# Nanobody design against a PARP-type domain-containing protein

The target is a PARP-type domain-containing protein.

Target sequence: MFISETKHTARKAHRCDYCRGTIPAGTSYLNISGKWQGDFYSARGHTDCRDLWLALYDEYADHGEGMAFDLPEVISDLVSPQEAQESLDAQRGYFPHAVNRLEWSLRRWLADDDAEGGAHV

Starting nanobody (VHH), numbered sequentially along the chain: EVQLVESGGGLVQAGGSLGLSCSASGLTFSLAVMGWYRQAPGKQREFVARIFIAGVTQYADTVKGRFTISRDNAKNTVYLQMNSLKPEDTAVYYCSSIDFFGQEYWGQGTLVTVSS

A model of the two together, with the target as the first chain:
Amino acid sequence: MFISETKHTARKAHRCDYCRGTIPAGTSYLNISGKWQGDFYSARGHTDCRDLWLALYDEYADHGEGMAFDLPEVISDLVSPQEAQESLDAQRGYFPHAVNRLEWSLRRWLADDDAEGGAHV
Amino acid sequence: EVQLVESGGGLVQAGGSLGLSCSASGLTFSLAVMGWYRQAPGKQREFVARIFIAGVTQYADTVKGRFTISRDNAKNTVYLQMNSLKPEDTAVYYCSSIDFFGQEYWGQGTLVTVSS
């Protein structure tokens, strides 16, 4: 197993792999890459989104199973919109900007009155 | 190889204070989320405190206002300052981290005993 975590300053806008939001030019972001069990993994994202990902990992994931980086996909696959909103509300005081970006990415799904109908993006 | 080594445990009177430290190696410490957990005899391990990369801290309700987590990136060390200790704080205290892939790393633990 090999993991490399490095901090960078964006030379141009990038998309965050955690929240799907924008990393503006001139701002800091984290690049994480490595091999685990023969597979290569990488993620680029806001520092607070990486922290939020770990906070949600501790809350949701069973130890040793891993969790995908794309938080909108993970959340919409694992919980109901109500459960997701409760979890995000619990994190908002700690990670206000990451939570706001993630809520924006999930906005249609969070507002969907049809629990089975899913979101439109 | 990630290694986490706790120190600072011992016997302390109720109302006293004790500082724990955890030396980390084999990881990029300044980019690690570090935590403390504890396990009392006959009980399940419980969360105590956590410090995130950006410096955000979280605490279990049972220790808020009494315990403080901090880090020194130059020394690759995370600390737990425990004040106003109670007999209920008696436990083995573990340093922890969770990496990018969800792999947990744990120290061997340090015993804290709070006598009445």
């Amino acid at each position: 197993m090999f993991i490399s975590e490095t901090k960078h300053t964006a030379r141009k806008a990038h998309r965050c792999d955690y929240c799907r939001g924008t990393i503006p030019a001139g701002t800091s972001y984290l690049n994480i890459s490595g091999k685990w069990q023969g597979d290569f993994y990488s993620a680029r994202g806001h520092t607070d989104c990486r922290d939020l990902w770990l906070a949600l990992y501790d809350e949701y994931a069973d130890h040793g199973e891993g969790m995908a980086f794309d938080l909108p996909e993970v959340i919409s696959d694992l919980v109901s919109p109500q459960e997701a909103q409760e979890s995000l509300d619990a994190q908002r005081g700690y990670f206000p900007h990451a939570v706001n970006r993630l809520e924006w990415s999930l906005r249609r799904w969070l507002a969907d009155d049809d629990a089975e109908g899913g979101a439109h993006v | 190889e990630v290694q986490l080594v706790e120190s600072g445990g011992g016997l302390v009177q109720a109302g006293g204070s004790l500082g724990l430290s955890c030396s980390a190696s084999g990881l990029t410490f300044s980019l690690a989320v570090m935590g403390w957990y504890r396990q009392a005899p006959g009980k399940q391990r419980e969360f105590v405190a956590r410090i995130f990369i950006a410096g955000v801290t979280q605490y279990a309700d049972t220790v808020k206002g009494r315990f403080t987590i901090s880090r020194d990136n130059a020394k690759n060390t995370v600390y737990l300052q425990m004040n106003s200790l109670k007999p209920e704080d008696t436990a083995v205290y573990y340093c922890s981290s969770i990496d990018f892939f969800g792999q947990e790393y744990w120290g061997q633990g340090t015993l804290v005993t709070v006598s009445s």

Every structure and effect described here comes from computer prediction, not from measurement.

## Step 1: F101W

Does F101W, in the binder's CDR3, reduce its predicted affinity for the target?

Result: Yes, predicted affinity decreases. Neither version settles into a reliable position on the target, so there are no contacts to explain the cost of the larger ring. The starting design remains the template, the best design so far and the one on which each replacement is made.

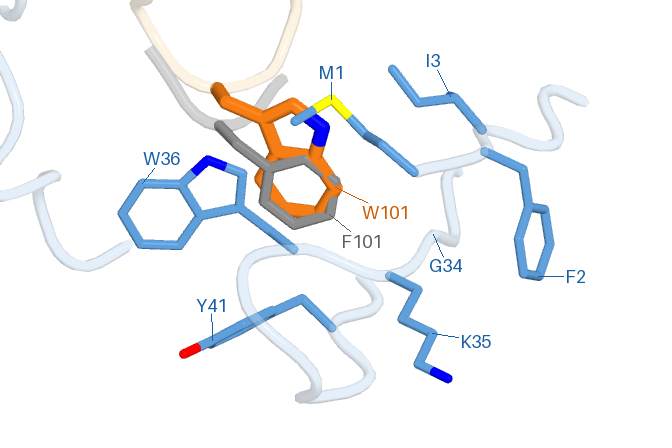
F101W, with the old side chain in gray, the new one in orange, and target residues including M1, I3 and W36 in blue. The close-ups each come from a single predicted structure, whose polar contacts are dashed; the description keeps to bonds found in a majority of the models.

## Step 2: I98W

Is I98W, in CDR3, a favorable change for predicted binding?

Result: It is predicted to be neutral. W98 rests against the target's helix residues L54 and D58, whereas the template has no dependable placement. A large ring apparently fits here without bringing a gain, and the template keeps I98.

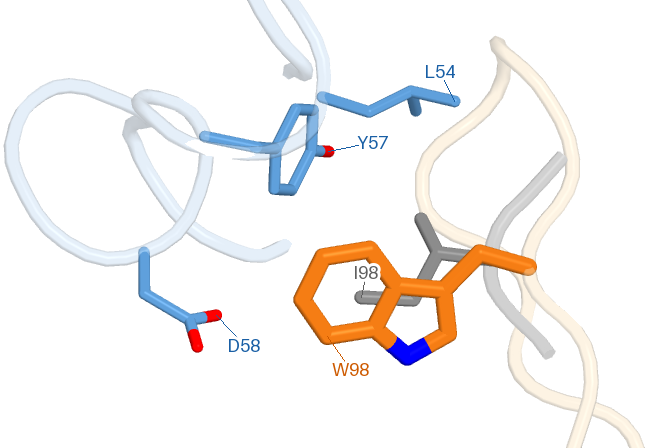
I98W with target residues L54, Y57 and D58.

## Step 3: T28N and F101Y

Is the version with T28N in CDR1 and F101Y in CDR3 expected to bind better than the template?

Result: No, it is predicted to be a poorer binder. Both replacements add polar character, but the binder's position is uncertain before and after, and the loss cannot be assigned to either. Neither is kept.

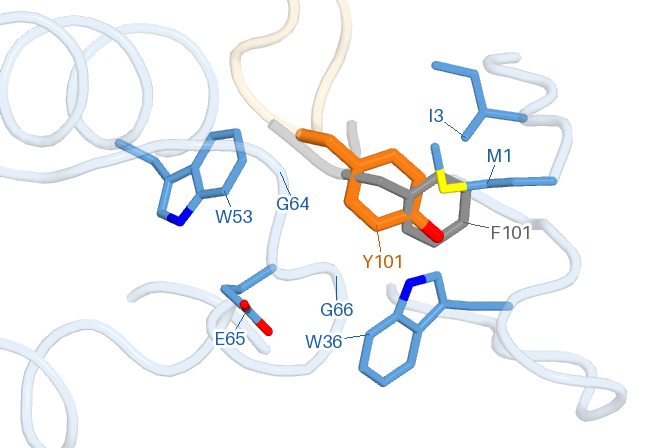
F101Y with target residues including M1, I3, W36 and W53.

## Step 4: A54G

In which direction does predicted affinity move with A54G, in CDR2?

Result: Upward. The binder now takes up a well-defined position, with the backbone of G54 hydrogen bonding to the target's D51. Glycine allows backbone angles that alanine disfavors and takes less room, which may let the loop approach this helix. A54G enters the template.

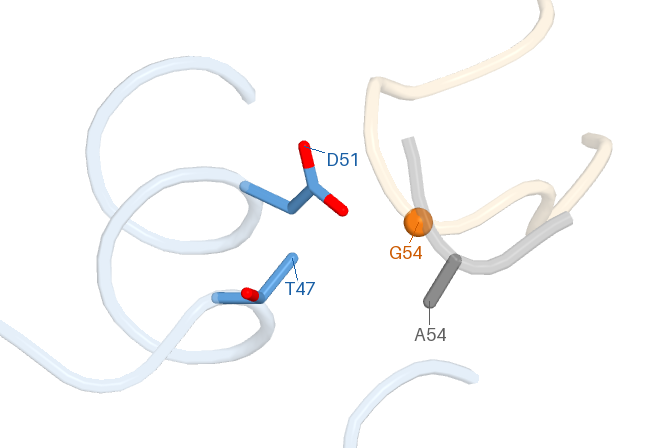
A54G with target residues T47 and D51.

## Step 5: F101Y and Q103M

Do F101Y and Q103M, both in CDR3, make a better, worse or equivalent binder in the model?

Result: A worse binder, as modelled. F101 lies against the target's M1, I3, K35, W36 and Y41. Y101 keeps M1 and I3 but trades the others for G66 and M67. Q103 only grazes the target's W36, and M103 finds no consistent partner. The added hydroxyl may displace the ring, though either replacement could be responsible. Both are dropped.

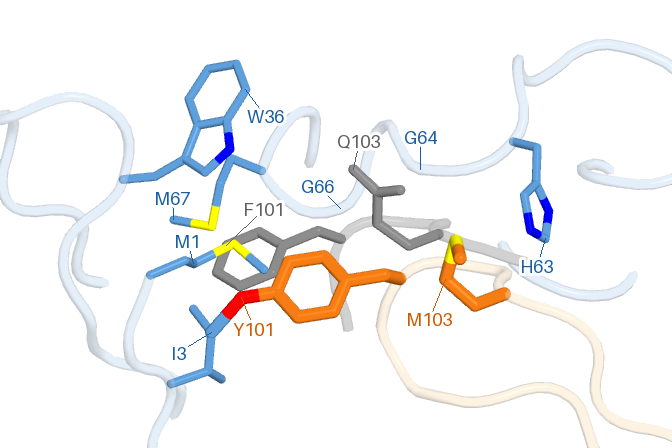
F101Y and Q103M with target residues including M1, I3, W36, G66 and M67.

## Step 6: L31Y and F101D

What do L31Y in CDR1 and F101D in CDR3 do to the predicted interaction?

Result: They loosen it greatly, according to the prediction. In the template, L31 touches the target's E5 and F101 sits in the largely hydrophobic patch around I3 and W36. The variant can no longer be placed reliably. A small, charged aspartate is probably a poor match for that patch, but L31Y may contribute too. The template is unchanged.

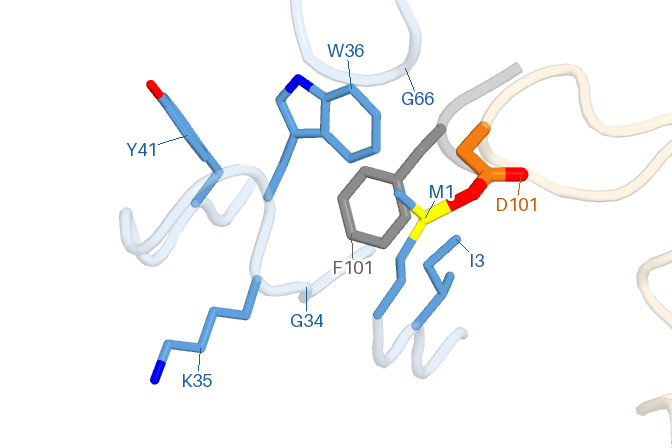
F101D with target residues including M1, I3, K35, W36 and Y41.

## Step 7: V56S and F101L

Do V56S in CDR2 and F101L in CDR3 reduce predicted affinity?

Result: Yes, predicted affinity falls sharply. V56 leans on the target's Y94 and F95, while F101 covers the patch around I3 and W36, and the variant loses its defined position altogether. Serine and leucine each offer less nonpolar surface than the residue they replace, so either or both may be the cause. Neither is kept.

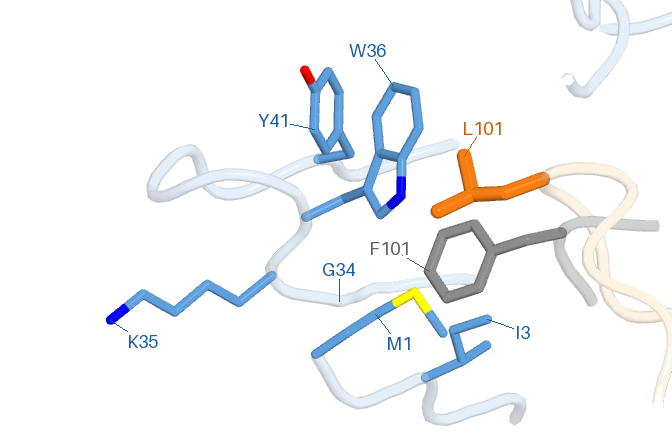
F101L with target residues including M1, I3, K35, W36 and Y41.

## Step 8: F52L

Is F52L, in CDR2, a favorable change for predicted binding?

Result: No, it is predicted to be strongly unfavorable. F52 nestles against the target's D51, A55 and F95, and with L52 the model finds no trustworthy arrangement. Leucine is hydrophobic too, so the ring's size and flat shape probably matter. F52 stays.

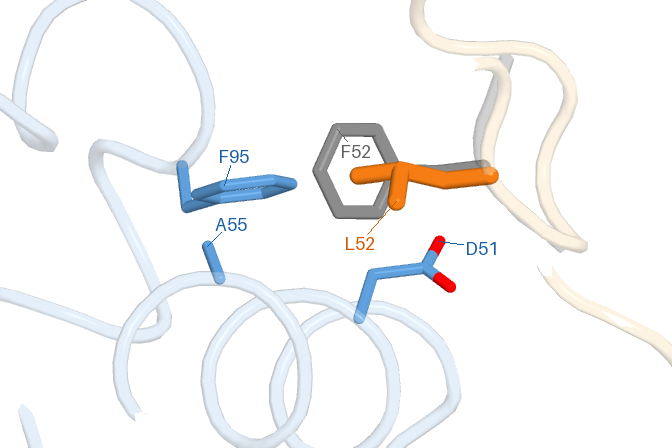
F52L with target residues D51, A55 and F95.

## Step 9: I53N

Is the version with I53N, in CDR2, expected to bind better than the template?

Result: No, it is predicted to be a poorer binder. I53 contacts the target's T47, R50 and D51, and its backbone hydrogen bonds to D51. With N53, the binder's placement becomes uncertain. A polar amide may be a poor substitute for a nonpolar side chain against this helix, and the template keeps I53.

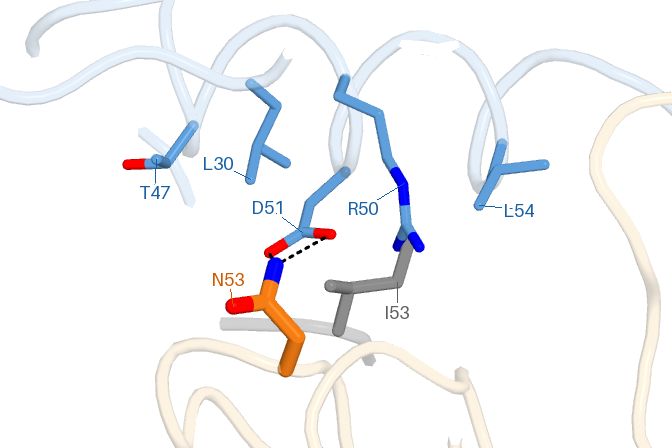
I53N with target residues including T47, R50, D51 and L54.

## Step 10: I53P

In which direction does predicted affinity move with I53P, in CDR2?

Result: Upward. P53 touches the target's L54 and gives up isoleucine's contacts with T47, R50 and D51, including the hydrogen bond, for which proline has no backbone NH. Elsewhere, the binder's T28 and L31 reach the target's I3, and its Q58 hydrogen bonds to the target's Q91.

Proline is nonpolar and rigid, and it may hold CDR2 in a shape that seats the whole binder better. I53P joins the template.

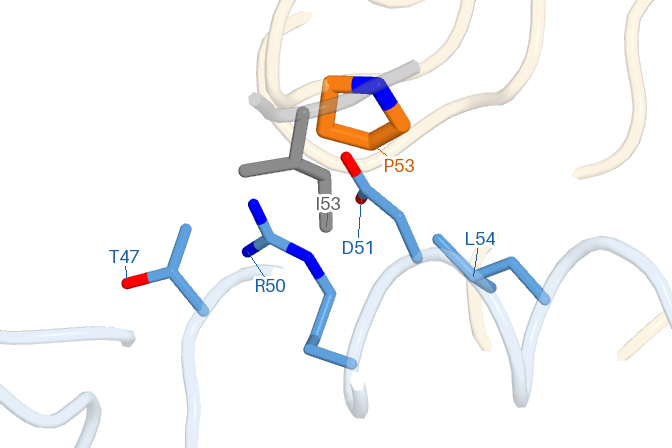
I53P with target residues T47, R50, D51 and L54.

## Step 11: F52L

With P53 now beside it, does F52L make a better, worse or equivalent binder in the model?

Result: A worse binder, as modelled. F52 contacts the target's D51, L54, A55 and F95, while L52 retains only D51 and A55. The binder's R50 now touches the target's A55 and hydrogen bonds to its backbone, but this does not compensate. Leucine seems too small to span the site, and F52 stays.

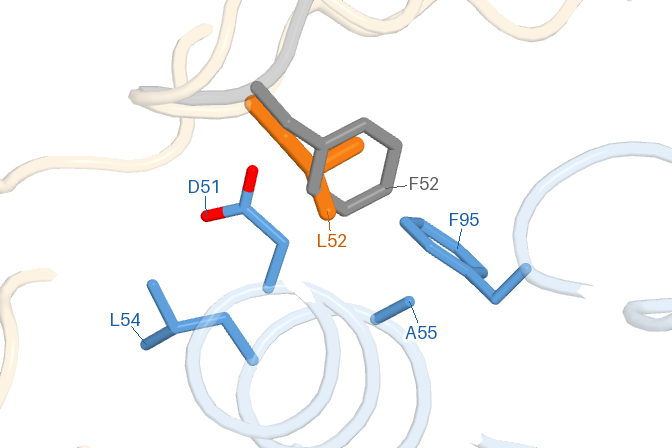
F52L with target residues D51, L54, A55 and F95.

## Step 12: E104K

What does E104K, in CDR3, do to the predicted interaction?

Result: Nothing notable; the predicted interaction holds. E104 puts a negative charge near the target's D58, and K104 turns that into a salt bridge. The binder's R50 also pairs with D58 and P53 touches the target's R50, but the binder's F100 loses contact with the target's L54. These shifts may offset one another. The template keeps E104.

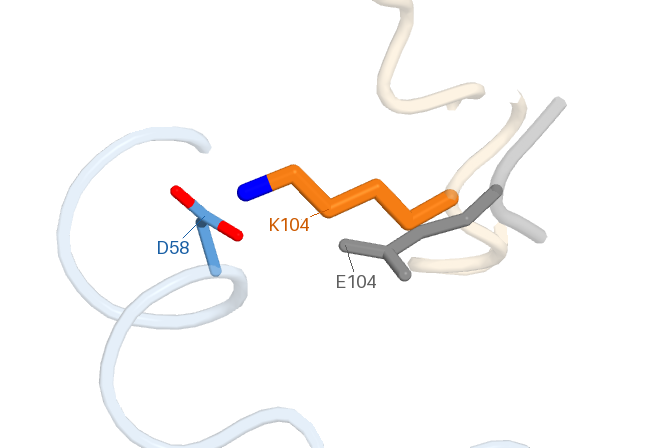
E104K with target residue D58.

## Step 13: V56T

Does V56T, in CDR2, reduce predicted affinity?

Result: No, predicted affinity increases. T56 lies against the target's Y94 and F95 just as V56 does, so the contacts do not explain the gain. Threonine keeps valine's branched shape while exchanging a methyl for a hydroxyl, which might suit a partly exposed position. V56T is carried forward.

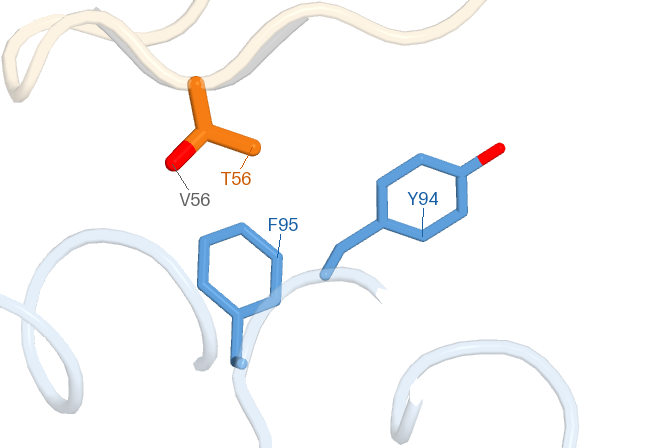
V56T with target residues Y94 and F95.

## Step 14: L31Y

Is L31Y, in CDR1, a favorable change for predicted binding?

Result: No, it is predicted to be unfavorable. Y31 keeps leucine's contacts with the target's I3 and E5 and adds a hydrogen bond to the E5 backbone. However, the binder's T28 leaves the target's I3, and its F100 leaves the target's L54. The bulkier ring may nudge both loops out of place, costing more than the new bond returns. L31 stays.

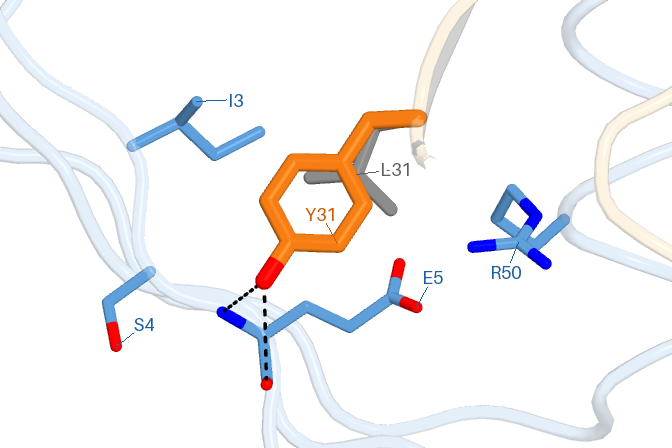
L31Y with target residues I3, S4, E5 and R50.

## Step 15: I98L and E104K

Is the version with I98L and E104K, both in CDR3, expected to bind better than the template?

Result: Yes, it is predicted to be the better binder. L98 touches the target's D58, as I98 does. K104 replaces the like-charge pairing with a salt bridge to D58 and also rests against the target's H63, while the binder's R50 forms another bridge to D58.

E104K alone is neutral in step 12, so leucine may help the lysine settle. However, I98L is not tested alone and the template has since gained T56, so the credit cannot be divided. Both enter the template.

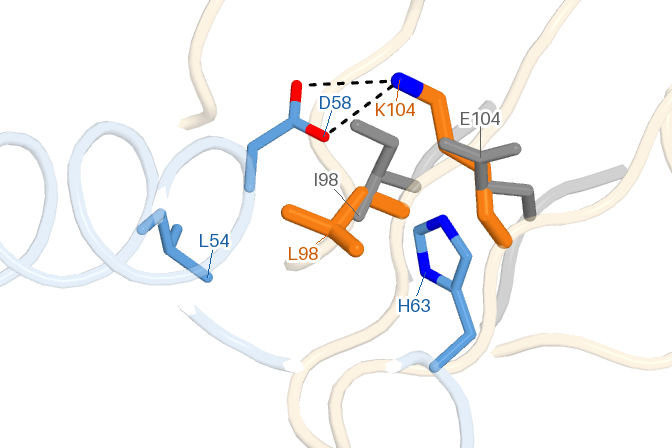
I98L and E104K with target residues L54, D58 and H63.

## Step 16: T28I

In which direction does predicted affinity move with T28I, in CDR1?

Result: It stays about where it is in the model. Both T28 and I28 touch the target's I3. The more hydrophobic side chain finds no new partner, which suggests a tolerant position at the edge of the interface. The template keeps T28.

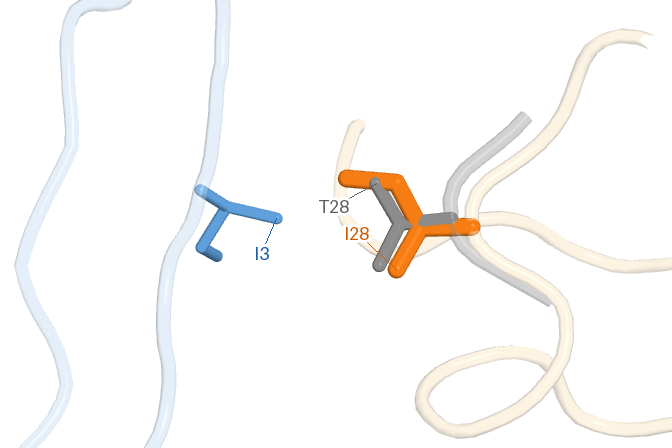
T28I with target residue I3.

## Step 17: F52L and F100A

Do F52L in CDR2 and F100A in CDR3 make a better, worse or equivalent binder in the model?

Result: A worse binder, as modelled. L52 keeps the target's D51, A55 and F95 but loses L54. F100 contacts the target's I3, I32, W53 and F69, of which A100 reaches only I3. The binder's T28 also loses the target's I3, and F101 loses M1.

New contacts do not make up for this: the binder's Y37 hydrogen bonds to the target's D58, L98 meets L54, and D99 meets I3. Alanine probably leaves a hydrophobic pocket underfilled, but F52L is already costly alone, so the share due to F100A is unknown. Neither is kept.

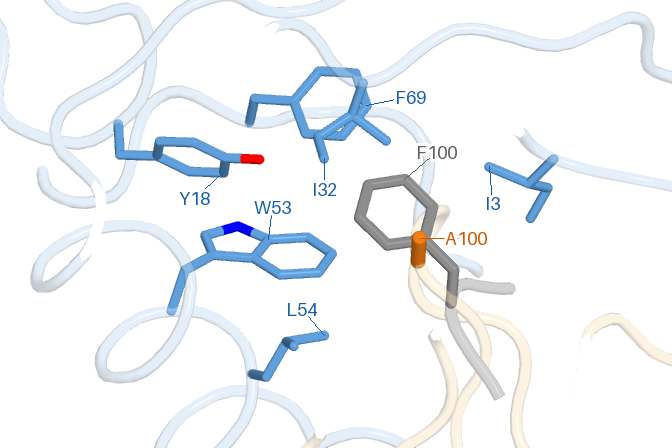
F100A with target residues including I3, I32, W53 and F69.

## Step 18: R50M

What does R50M, in the binder's CDR2, do to the predicted interaction?

Result: It loosens the predicted interaction. The binder's R50 forms a salt bridge with the target's D58, whereas M50 makes no lasting contact. Methionine is long and flexible but uncharged, so the lost charge pair is the likely cause. R50 stays.

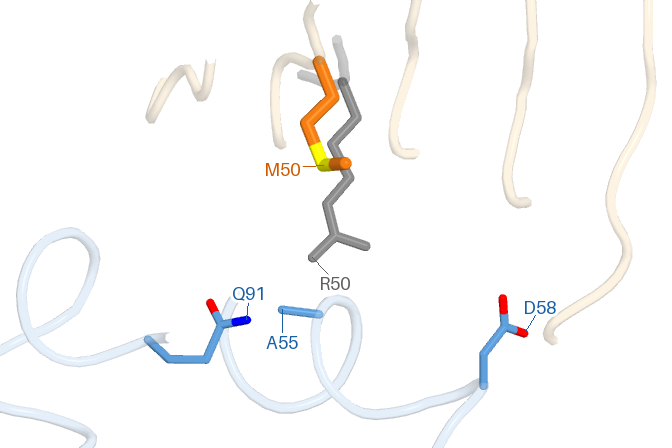
R50M with target residues A55, D58 and Q91.

## The final design

The best design is the template from step 15, carrying I53P, A54G, V56T, I98L and E104K. It is predicted to bind far better than the starting nanobody, and its interface is modelled with confidence.

Final sequence: EVQLVESGGGLVQAGGSLGLSCSASGLTFSLAVMGWYRQAPGKQREFVARIFPGGTTQYADTVKGRFTISRDNAKNTVYLQMNSLKPEDTAVYYCSSLDFFGQKYWGQGTLVTVSS

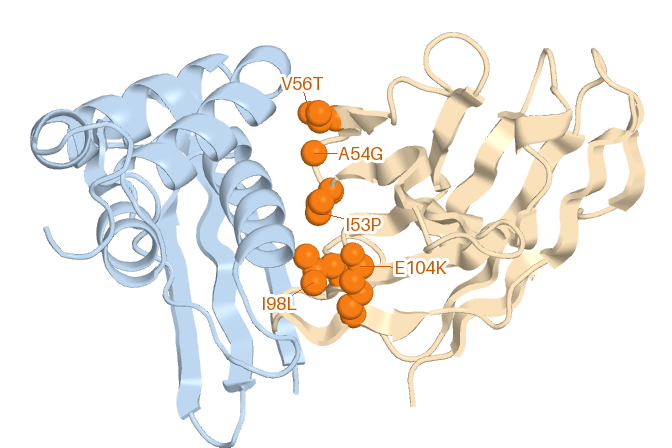
The whole final complex, with the target in pale blue, the binder in pale orange, and side chains that differ from the start as orange spheres.

## What this target wants from a binder

Along the target's helix around D51 to D58, the predictions favor a closely fitting CDR2. The binder's F52 spans the target's D51, L54, A55 and F95. Beside it, P53 meets the target's R50 and L54, and the backbone of G54 bonds to D51. A small branched residue at binder position 56, preferably threonine, lies against the target's Y94 and F95, while the binder's Q58 bonds to Q91.

Around the target's D58, the predictions favor positive charge from the binder's R50 and K104, with L98 alongside. The lysine's benefit appears only in the design that also has that leucine.

At the target's N-terminal strand and nearby hydrophobic residues, the favored design has two CDR3 phenylalanines. F100 contacts the target's I3, I32, W53 and F69. F101 contacts M1, F2, I3 and W36, and makes a backbone hydrogen bond to Y57. Every variant that replaces either ring fares worse, although only F101W is tested alone. In CDR1, L31 suits the target's I3 and E5, and position 28 accepts threonine or isoleucine.

In the binder, the predictions argue against shrinking F52 to leucine, putting asparagine at 53, enlarging L31 to tyrosine or F101 to tryptophan, and giving up the charge of R50.